A minibinder for a CARD domain-containing protein

The target is a CARD domain-containing protein from Percomorphaceae, possibly just one domain of it: MEPEHRAVLRKFRVHLSDQLLVSDSIVPFLFQEGVLTEAQVEQVEGQLTNRQKNLKLLDILPNRGPRAFGAFLEALQDFSWIRDQLLLELQNTASAGTPGENTPGTGSTGENIPAEHTGTRSPGEN

Our starting binder has 86 residues: DDEEEYERAFEAIIEQFSDDQAPQIRRLVRRNKRYLLFKIRKALRASGGGGRRRRRIVRRIIRRNIRRFKRLIRYIARRARRRARQ

Structure prediction before any mutation:
Amino acid sequence: MEPEHRAVLRKFRVHLSDQLLVSDSIVPFLFQEGVLTEAQVEQVEGQLTNRQKNLKLLDILPNRGPRAFGAFLEALQDFSWIRDQLLLELQNTASAGTPGENTPGTGSTGENIPAEHTGTRSPGEN
Amino acid sequence: DDEEEYERAFEAIIEQFSDDQAPQIRRLVRRNKRYLLFKIRKALRASGGGGRRRRRIVRRIIRRNIRRFKRLIRYIARRARRRARQ
């Protein structure tokens, strides 16, 4: 799993564990797609609480290969409010592009020299 | 075989639904077919029963999962309405 995908899952770990009501469609879908093995489905579903089930799933996913994050997003298609939050955070992380500093619209990464949208001509806005 | 018995049992059960959730439930069940077969096979191994008991277990698991999907659909819809009010 890509480092930025791992980072998003870590950042949202508590939020995801509270928001995913059950793994009733997520775990079955991930099994259907071959992301989870039978043993891993049992590990997740064997947890005592829904929150613990969600946390166990989030511990397994980073180790399931480069396709696991995409499959997880697809499993979330019925949880669009969560999926959209993850995608937005992933976009924000990818746009920052550098460790530690978000450079939103003011200057240092680019001076905003390329006028990406000549119609606006706003510095740092797109 | 287990897959054929699953298909017959699922179709019989889903046909009993006349509500507006049936298309969503059918989609969820089809999307998760391998998972449901896995759960059925596990339960059959644990029970060790013959033909009529086998059919009862298959139907019970399908009904349990359909009820679970119905609760999930309602939760998603309620959550979407709450979000729309914000």

The site is largely helical and mixes acids, such as Asp24, Glu42, Glu45 and Asp78, with nonpolar residues, such as Pro28, Phe31, Phe79 and Trp81. The binder meets it with its second and third helices. Every structure and binding effect here comes from computation, not measurement. Each round modifies the best design so far, the incumbent.

We begin with p.Arg34Gly/p.Arg79Lys. Arg34 rests against target Phe31 and Gln32, and Arg79 against target Trp81. When introduced into this binder, the pair has essentially no predicted effect on binding, and the starting design stays. Gly34 keeps a backbone hydrogen bond to target Gln32, which needs no side chain. Lys79 still lies on Trp81 and bonds to target Gln19, so the main contacts seem preserved.

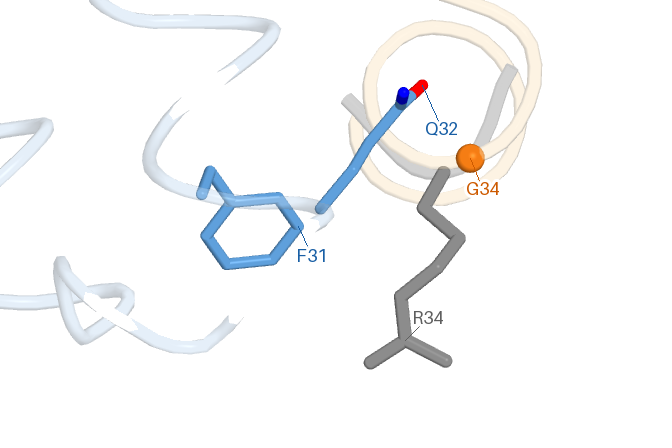
The p.Arg34Gly replacement beside target Phe31 and Gln32, with the old side chain gray, the new one orange and target residues blue. These views use one predicted model apiece and draw its polar contacts as dashes; the text goes by what most predictions agree on, which may be fewer bonds.

Round two is p.Arg31Leu/p.Ile76Gln/p.Arg83Gln. Arg31 forms a salt bridge with target Asp78, Ile76 touches target Asp78 and Trp81, and Arg83 also touches Trp81. Next to the incumbent, this variant is predicted to bind worse. Leu31 has only a backbone bond to target Gln32, Gln76 bonds to Asp78, and Gln83 makes no lasting contact. The lost salt bridge or the thinner cover on Trp81 could be responsible.

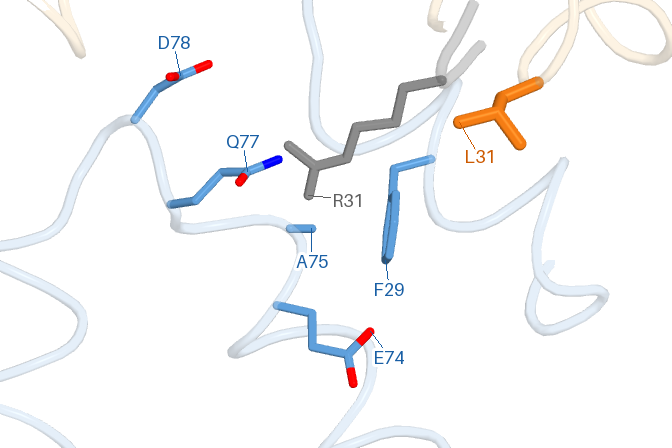
The p.Arg31Leu replacement near target Phe29, Gln77 and Asp78.

Next comes p.Asn32Leu. Binder Asn32 sits against target Pro28 and hydrogen-bonds to the backbone of target Phe29. The variant's modelled engagement with the target fades sharply, and no reliable bound arrangement emerges. Leucine cannot make that bond, and its branched side chain may be too bulky here.

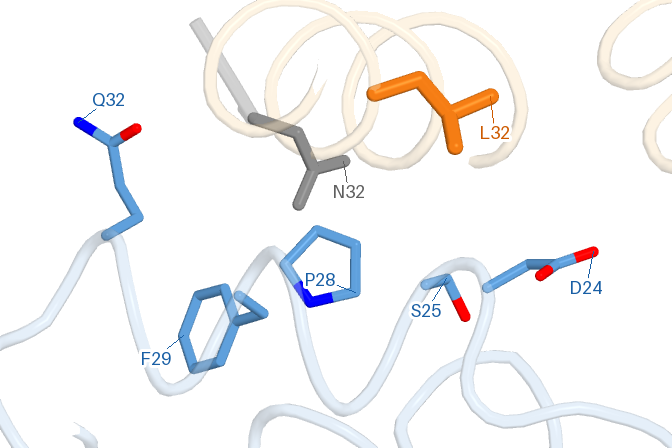
The p.Asn32Leu replacement, overlaid on the incumbent's pose, near target Pro28 and Phe29.

Round four is p.Lys42Glu. Binder Lys42 forms a salt bridge with the target's Glu42. The prediction is that this replacement makes the design bind worse. The new glutamate lies close to the target's, so an attraction has probably become a repulsion.

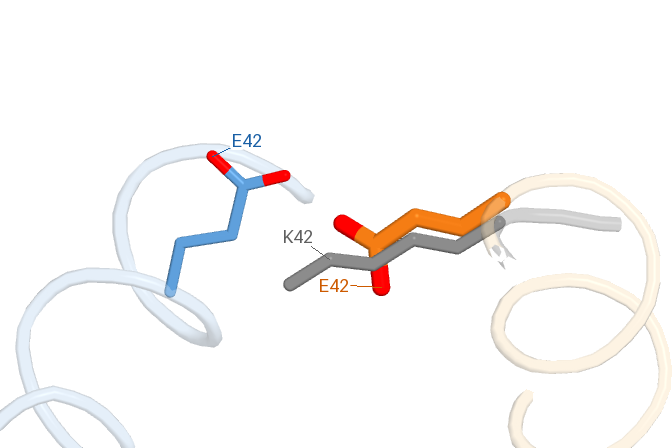
The binder's p.Lys42Glu replacement opposite target Glu42.

Consider p.Tyr35Glu/p.Arg83His. Tyr35 lies against target Pro28 and Val41 and hydrogen-bonds to target Glu45, while Arg83 contacts target Trp81. The pair greatly worsens predicted binding, leaving the binder's placement uncertain. An acid facing Glu45 is a plausible cause, though this round cannot separate the replacements.

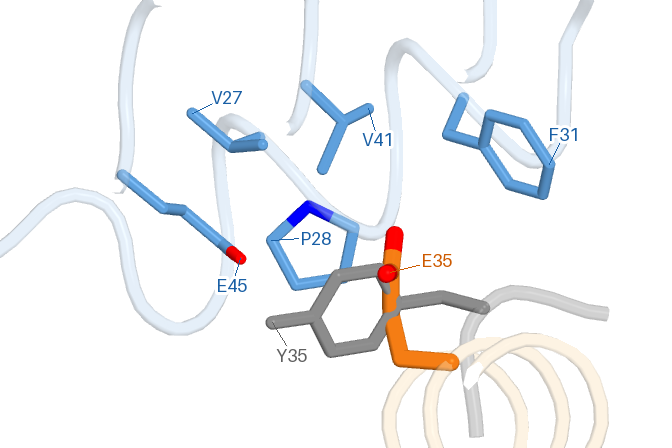
The p.Tyr35Glu replacement, overlaid on the incumbent's pose, near target Pro28, Val41 and Glu45.

Round six brings p.Asp2Tyr/p.Phe38Tyr/p.Arg79Leu. Asp2 has no steady partner, Phe38 nestles among target Phe31, Glu38, Val41 and Glu42, and Arg79 lies on target Trp81. Together they severely impair predicted binding. With no trustworthy complex to inspect, we cannot tell whether the added hydroxyl at 38, the lost charge at 79 or the change at 2 matters.

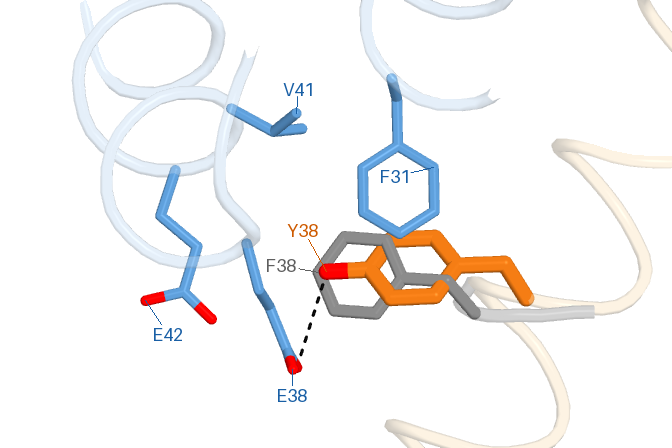
The p.Phe38Tyr replacement among target Phe31, Glu38, Val41 and Glu42.

Now we try p.Arg68Phe/p.Tyr75Ile. Arg68 pairs with target Asp24. Tyr75 bonds to the backbone of target Gln19 and touches target Leu21 and Trp81. Compared with the incumbent, the variant is expected to bind far worse, and it finds no convincing position. Neither new side chain can make its predecessor's polar contact, which may loosen the third helix's hold.

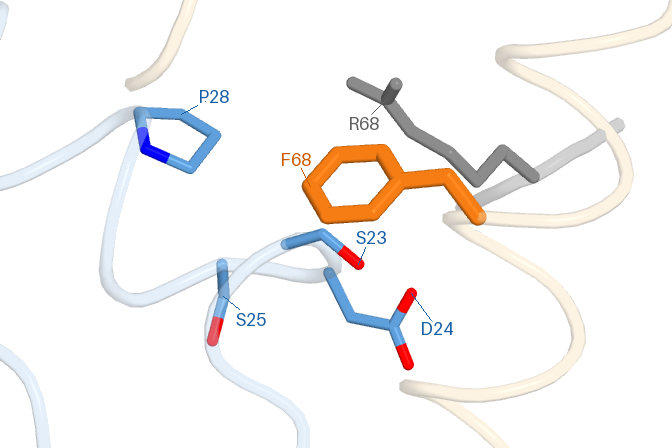
The p.Arg68Phe replacement near target Asp24 and Ser25.

Round eight is p.Asn32Ser, changing the asparagine that touches target Pro28 and bonds to the backbone of target Phe29. Modelled engagement intensifies greatly, and this variant becomes the incumbent. Ser32 keeps the Pro28 contact but drops the bond. Meanwhile, binder Arg31 gains a hydrogen bond to target Gln77, and Arg34 and Arg68 gain bonds to the backbone of target Gln32 and Asp24, respectively. Taken with the leucine result, this suggests that a small residue lets its neighbors settle against the target.

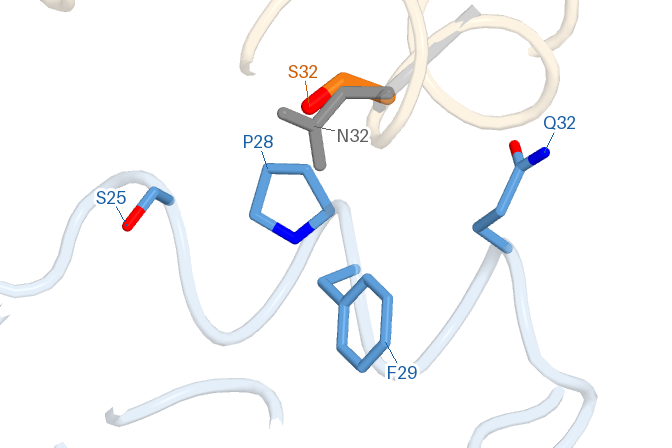
The p.Asn32Ser replacement near target Ser25, Pro28 and Phe29.

With Ser32 in place, we test p.Leu37Ala/p.Leu72His/p.Arg79Leu. Leu37 has no regular target contact, Leu72 touches target Phe79, and Arg79 touches target Trp81. The combination is predicted to make the design bind far worse, with no dependable complex. Leucine at 79 also featured in round six, which makes it a suspect, but it is not tested alone.

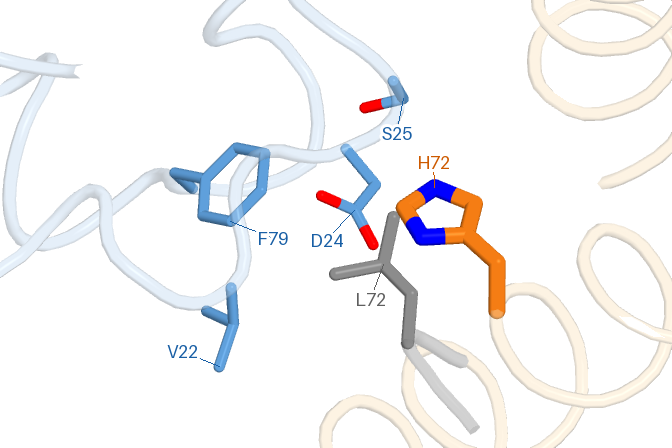
The p.Leu72His replacement, overlaid on the incumbent's pose, near target Asp24, Ser25 and Phe79.

Consider next p.Tyr35Gln/p.Arg79Pro. Tyr35 spans target Pro28, Val41 and Glu45, and Arg79 leans on target Trp81. Predicted binding worsens drastically, and the binder has no clear resting place. Glutamine gives up the aromatic ring and proline tends to break helices, so either could contribute.

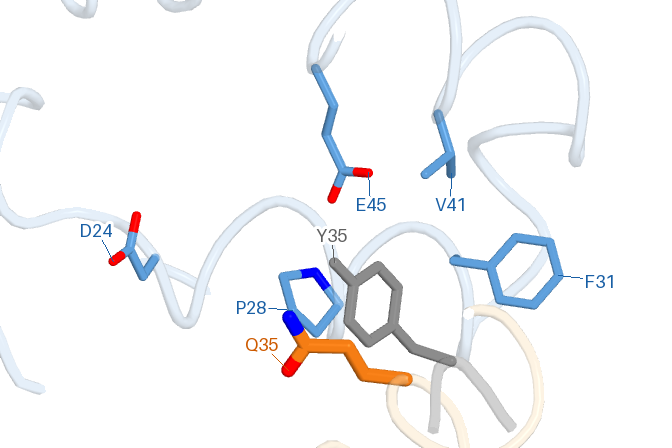
The p.Tyr35Gln replacement, overlaid on the incumbent's pose, near target Pro28, Val41 and Glu45.

Round eleven is p.Arg31Lys/p.Phe38Ile/p.Leu72Arg. Arg31 now touches target Phe29 and bonds to target Gln77 and the Glu74 backbone. Phe38 occupies the patch around target Phe31 and Val41, and Leu72 meets target Phe79. Introducing all three strongly impairs computed binding and leaves the geometry unresolved. Isoleucine may cover the patch poorly, or arginine may fit badly beside Phe79.

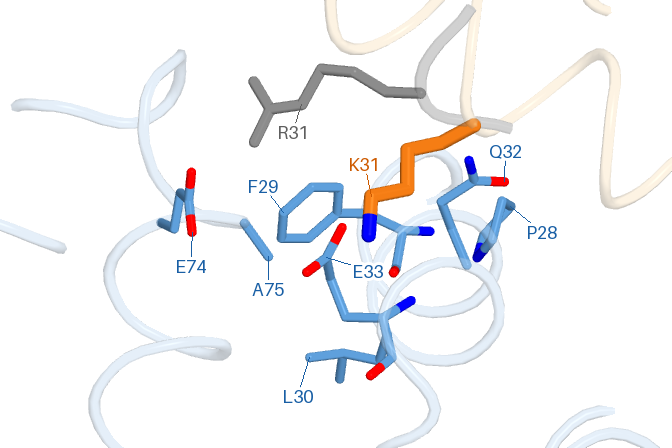
The p.Arg31Lys replacement, overlaid on the incumbent's pose, near target Phe29 and Glu74.

Then comes p.Asp2Phe/p.Phe38Trp/p.Ile76Ala. Asp2 has no steady partner, Phe38 contacts target Phe31, Glu38, Val41 and Glu42, and Ile76 touches target Asp78. Next to the incumbent, this variant is predicted to bind better, and all three replacements carry forward. Trp38 lies against Phe31 and Val41 and hydrogen-bonds to target Glu38. Ala76 only grazes the target, and Phe2 makes no steady contact. A broad ring with a hydrogen-bond donor plausibly suits this greasy patch edged with acid, although the credit belongs to the set.

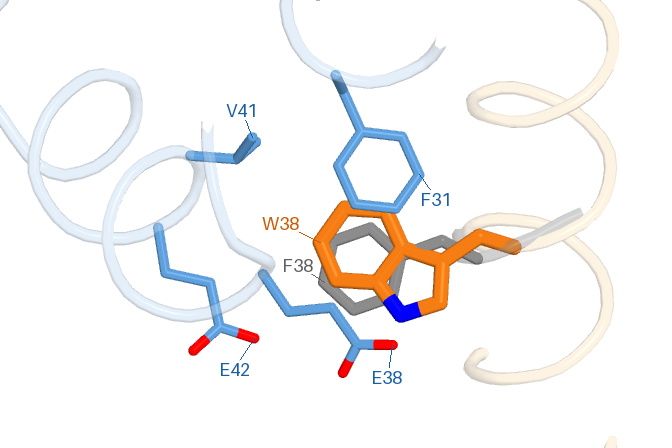
The binder's p.Phe38Trp replacement among target Phe31, Glu38, Val41 and Glu42.

Round thirteen is p.Arg34Lys. Arg34 touches target Gln32 and bonds to it through the binder's backbone. Modelled engagement remains about steady, and the incumbent stays. Lysine reproduces both contacts, presumably because neither needs arginine's tip.

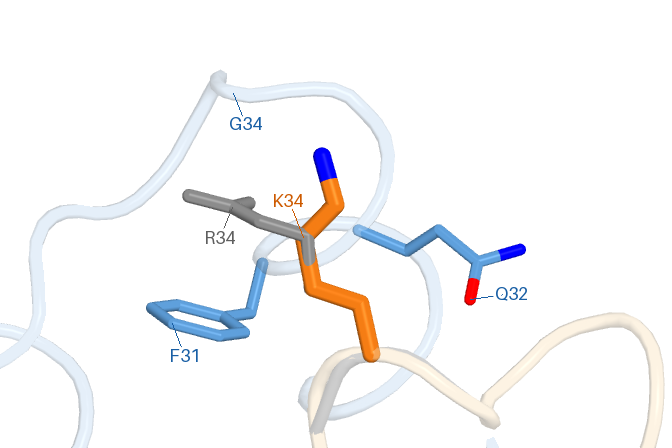
The p.Arg34Lys replacement beside target Phe31 and Gln32.

Now take p.Arg31Leu/p.Leu72His. Arg31 touches target Phe29 and bonds to target Gln32, Glu74 and Gln77, while Leu72 contacts target Asp24, Asp78 and Phe79. The pair is predicted to make the design bind better, giving a new incumbent. Leu31 keeps only the Phe29 contact. His72 sits against target Ser25, Asp78 and Phe79 and hydrogen-bonds to Asp78, so its polar ring may suit this mixed surface. Both replacements appeared earlier in variants that fared worse, a reminder that companions and background matter.

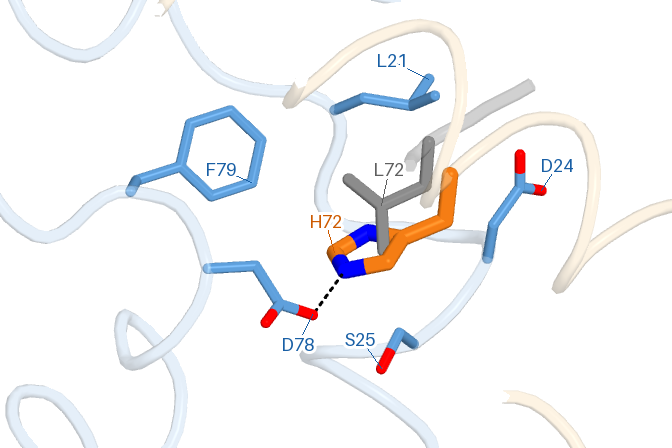
The p.Leu72His replacement near target Ser25, Asp78 and Phe79.

Consider p.Arg30Ser/p.Tyr35Val/p.Tyr75Thr. Arg30 only brushes target Gln32. Tyr35 touches target Pro28 and Phe31 and bonds to target Glu45, and Tyr75 lies across target Gln19, Leu20, Leu21 and Phe79. Predicted binding worsens greatly, with no credible docked structure. Short, branched side chains probably cannot reach what the tyrosines do.

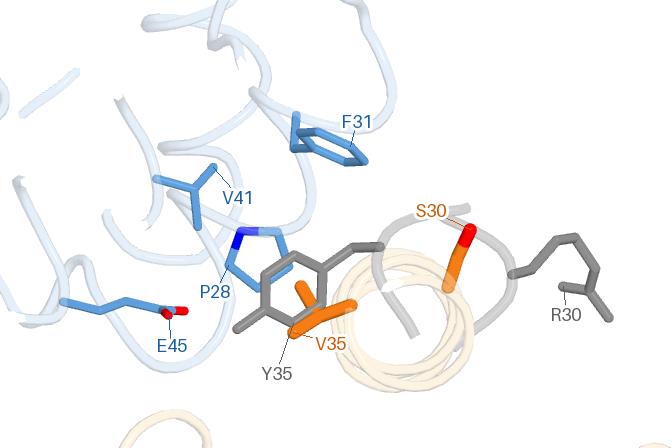
The p.Tyr35Val and p.Arg30Ser replacements, overlaid on the incumbent's pose, with target Pro28, Phe31, Val41 and Glu45.

Round sixteen is p.Arg34Lys/p.Ala80Arg. Arg34 contacts target Phe31 and Gln32, and Ala80 touches target Trp81. Their introduction has little effect on predicted binding, so neither is kept. Lys34 retains the packing but loses a bond to the backbone of Gln32, while Arg80 stays on Trp81 and bonds to the backbone of target Asp78. These differences may be minor, or may cancel.

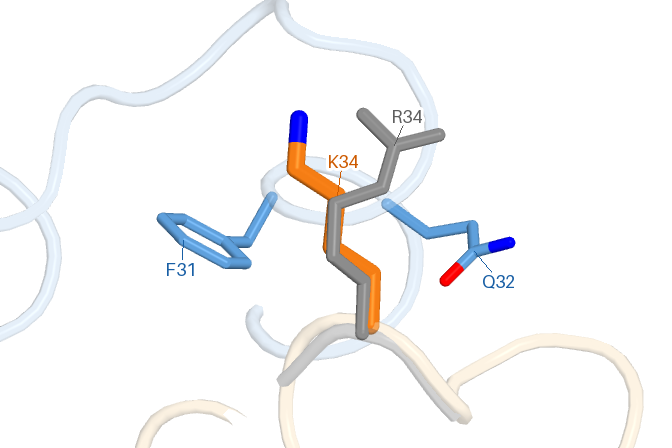
The p.Arg34Lys replacement against target Phe31 and Gln32.

Next is p.Tyr35Glu by itself, replacing the ring that touches target Pro28 and Phe31 and the hydroxyl that bonds to target Glu45. Against the incumbent, the variant is expected to bind far worse, and no reliable complex forms. Here the cause is isolated. Repulsion from Glu45 may contribute, but variants with neutral glutamine or valine also fared badly, so losing the tyrosine itself probably matters.

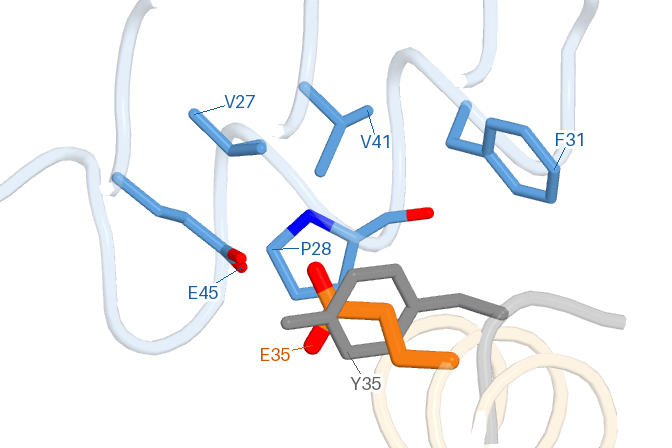
The p.Tyr35Glu replacement, overlaid on the incumbent's pose, near target Pro28, Phe31 and Glu45.

Round eighteen is p.Arg34Glu/p.Tyr35Thr/p.Arg83Tyr. Arg34 meets target Phe31 and Gln32, Tyr35 reaches target Pro28, Phe31 and Glu45, and Arg83 lies on target Trp81. Modelled engagement fades steeply, and the binder's position is again uncertain. Losing Tyr35 may be enough to explain this, so we learn little about the other replacements.

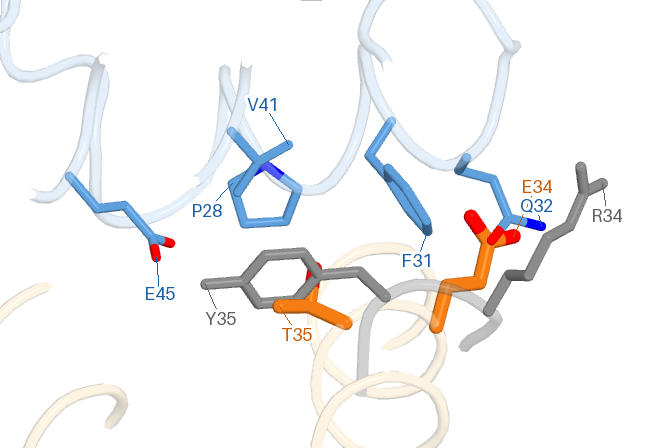
The p.Tyr35Thr and p.Arg34Glu replacements, overlaid on the incumbent's pose, near target Phe31, Gln32 and Glu45.

The best design overall comes from round fourteen and carries p.Asp2Phe/p.Arg31Leu/p.Asn32Ser/p.Phe38Trp/p.Leu72His/p.Ile76Ala. It is predicted to bind far better than the start, with a confidently modelled interface: DFEEEYERAFEAIIEQFSDDQAPQIRRLVRLSKRYLLWKIRKALRASGGGGRRRRRIVRRIIRRNIRRFKRHIRYAARRARRRARQ

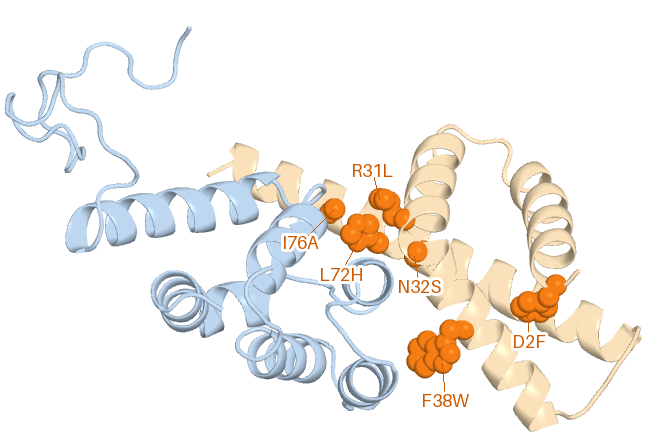
The whole final complex, with the target pale blue, the binder pale orange and side chains that differ from the start as orange spheres.

So what does this target want? On the binder's second helix, the predictions favor a small serine at 32 against target Pro28, and tyrosine at 35 reaching target Glu45. They favor lysine at 42 opposite target Glu42, and the best design also pairs Lys39 with target Glu45 and Arg27 with target Asp78. Binder position 34 is more forgiving, accepting lysine or glycine.

With less certainty, since these were changed in groups, the predictions favor tryptophan at 38 over target Phe31 and Val41, histidine at 72 beside target Asp78, and tyrosine at 75 along target Gln19 to Leu21. Long basic side chains at 79 and 83 appear to suit target Trp81. The predictions argue most clearly against leucine at binder position 32, an acid at 42 and giving up Tyr35.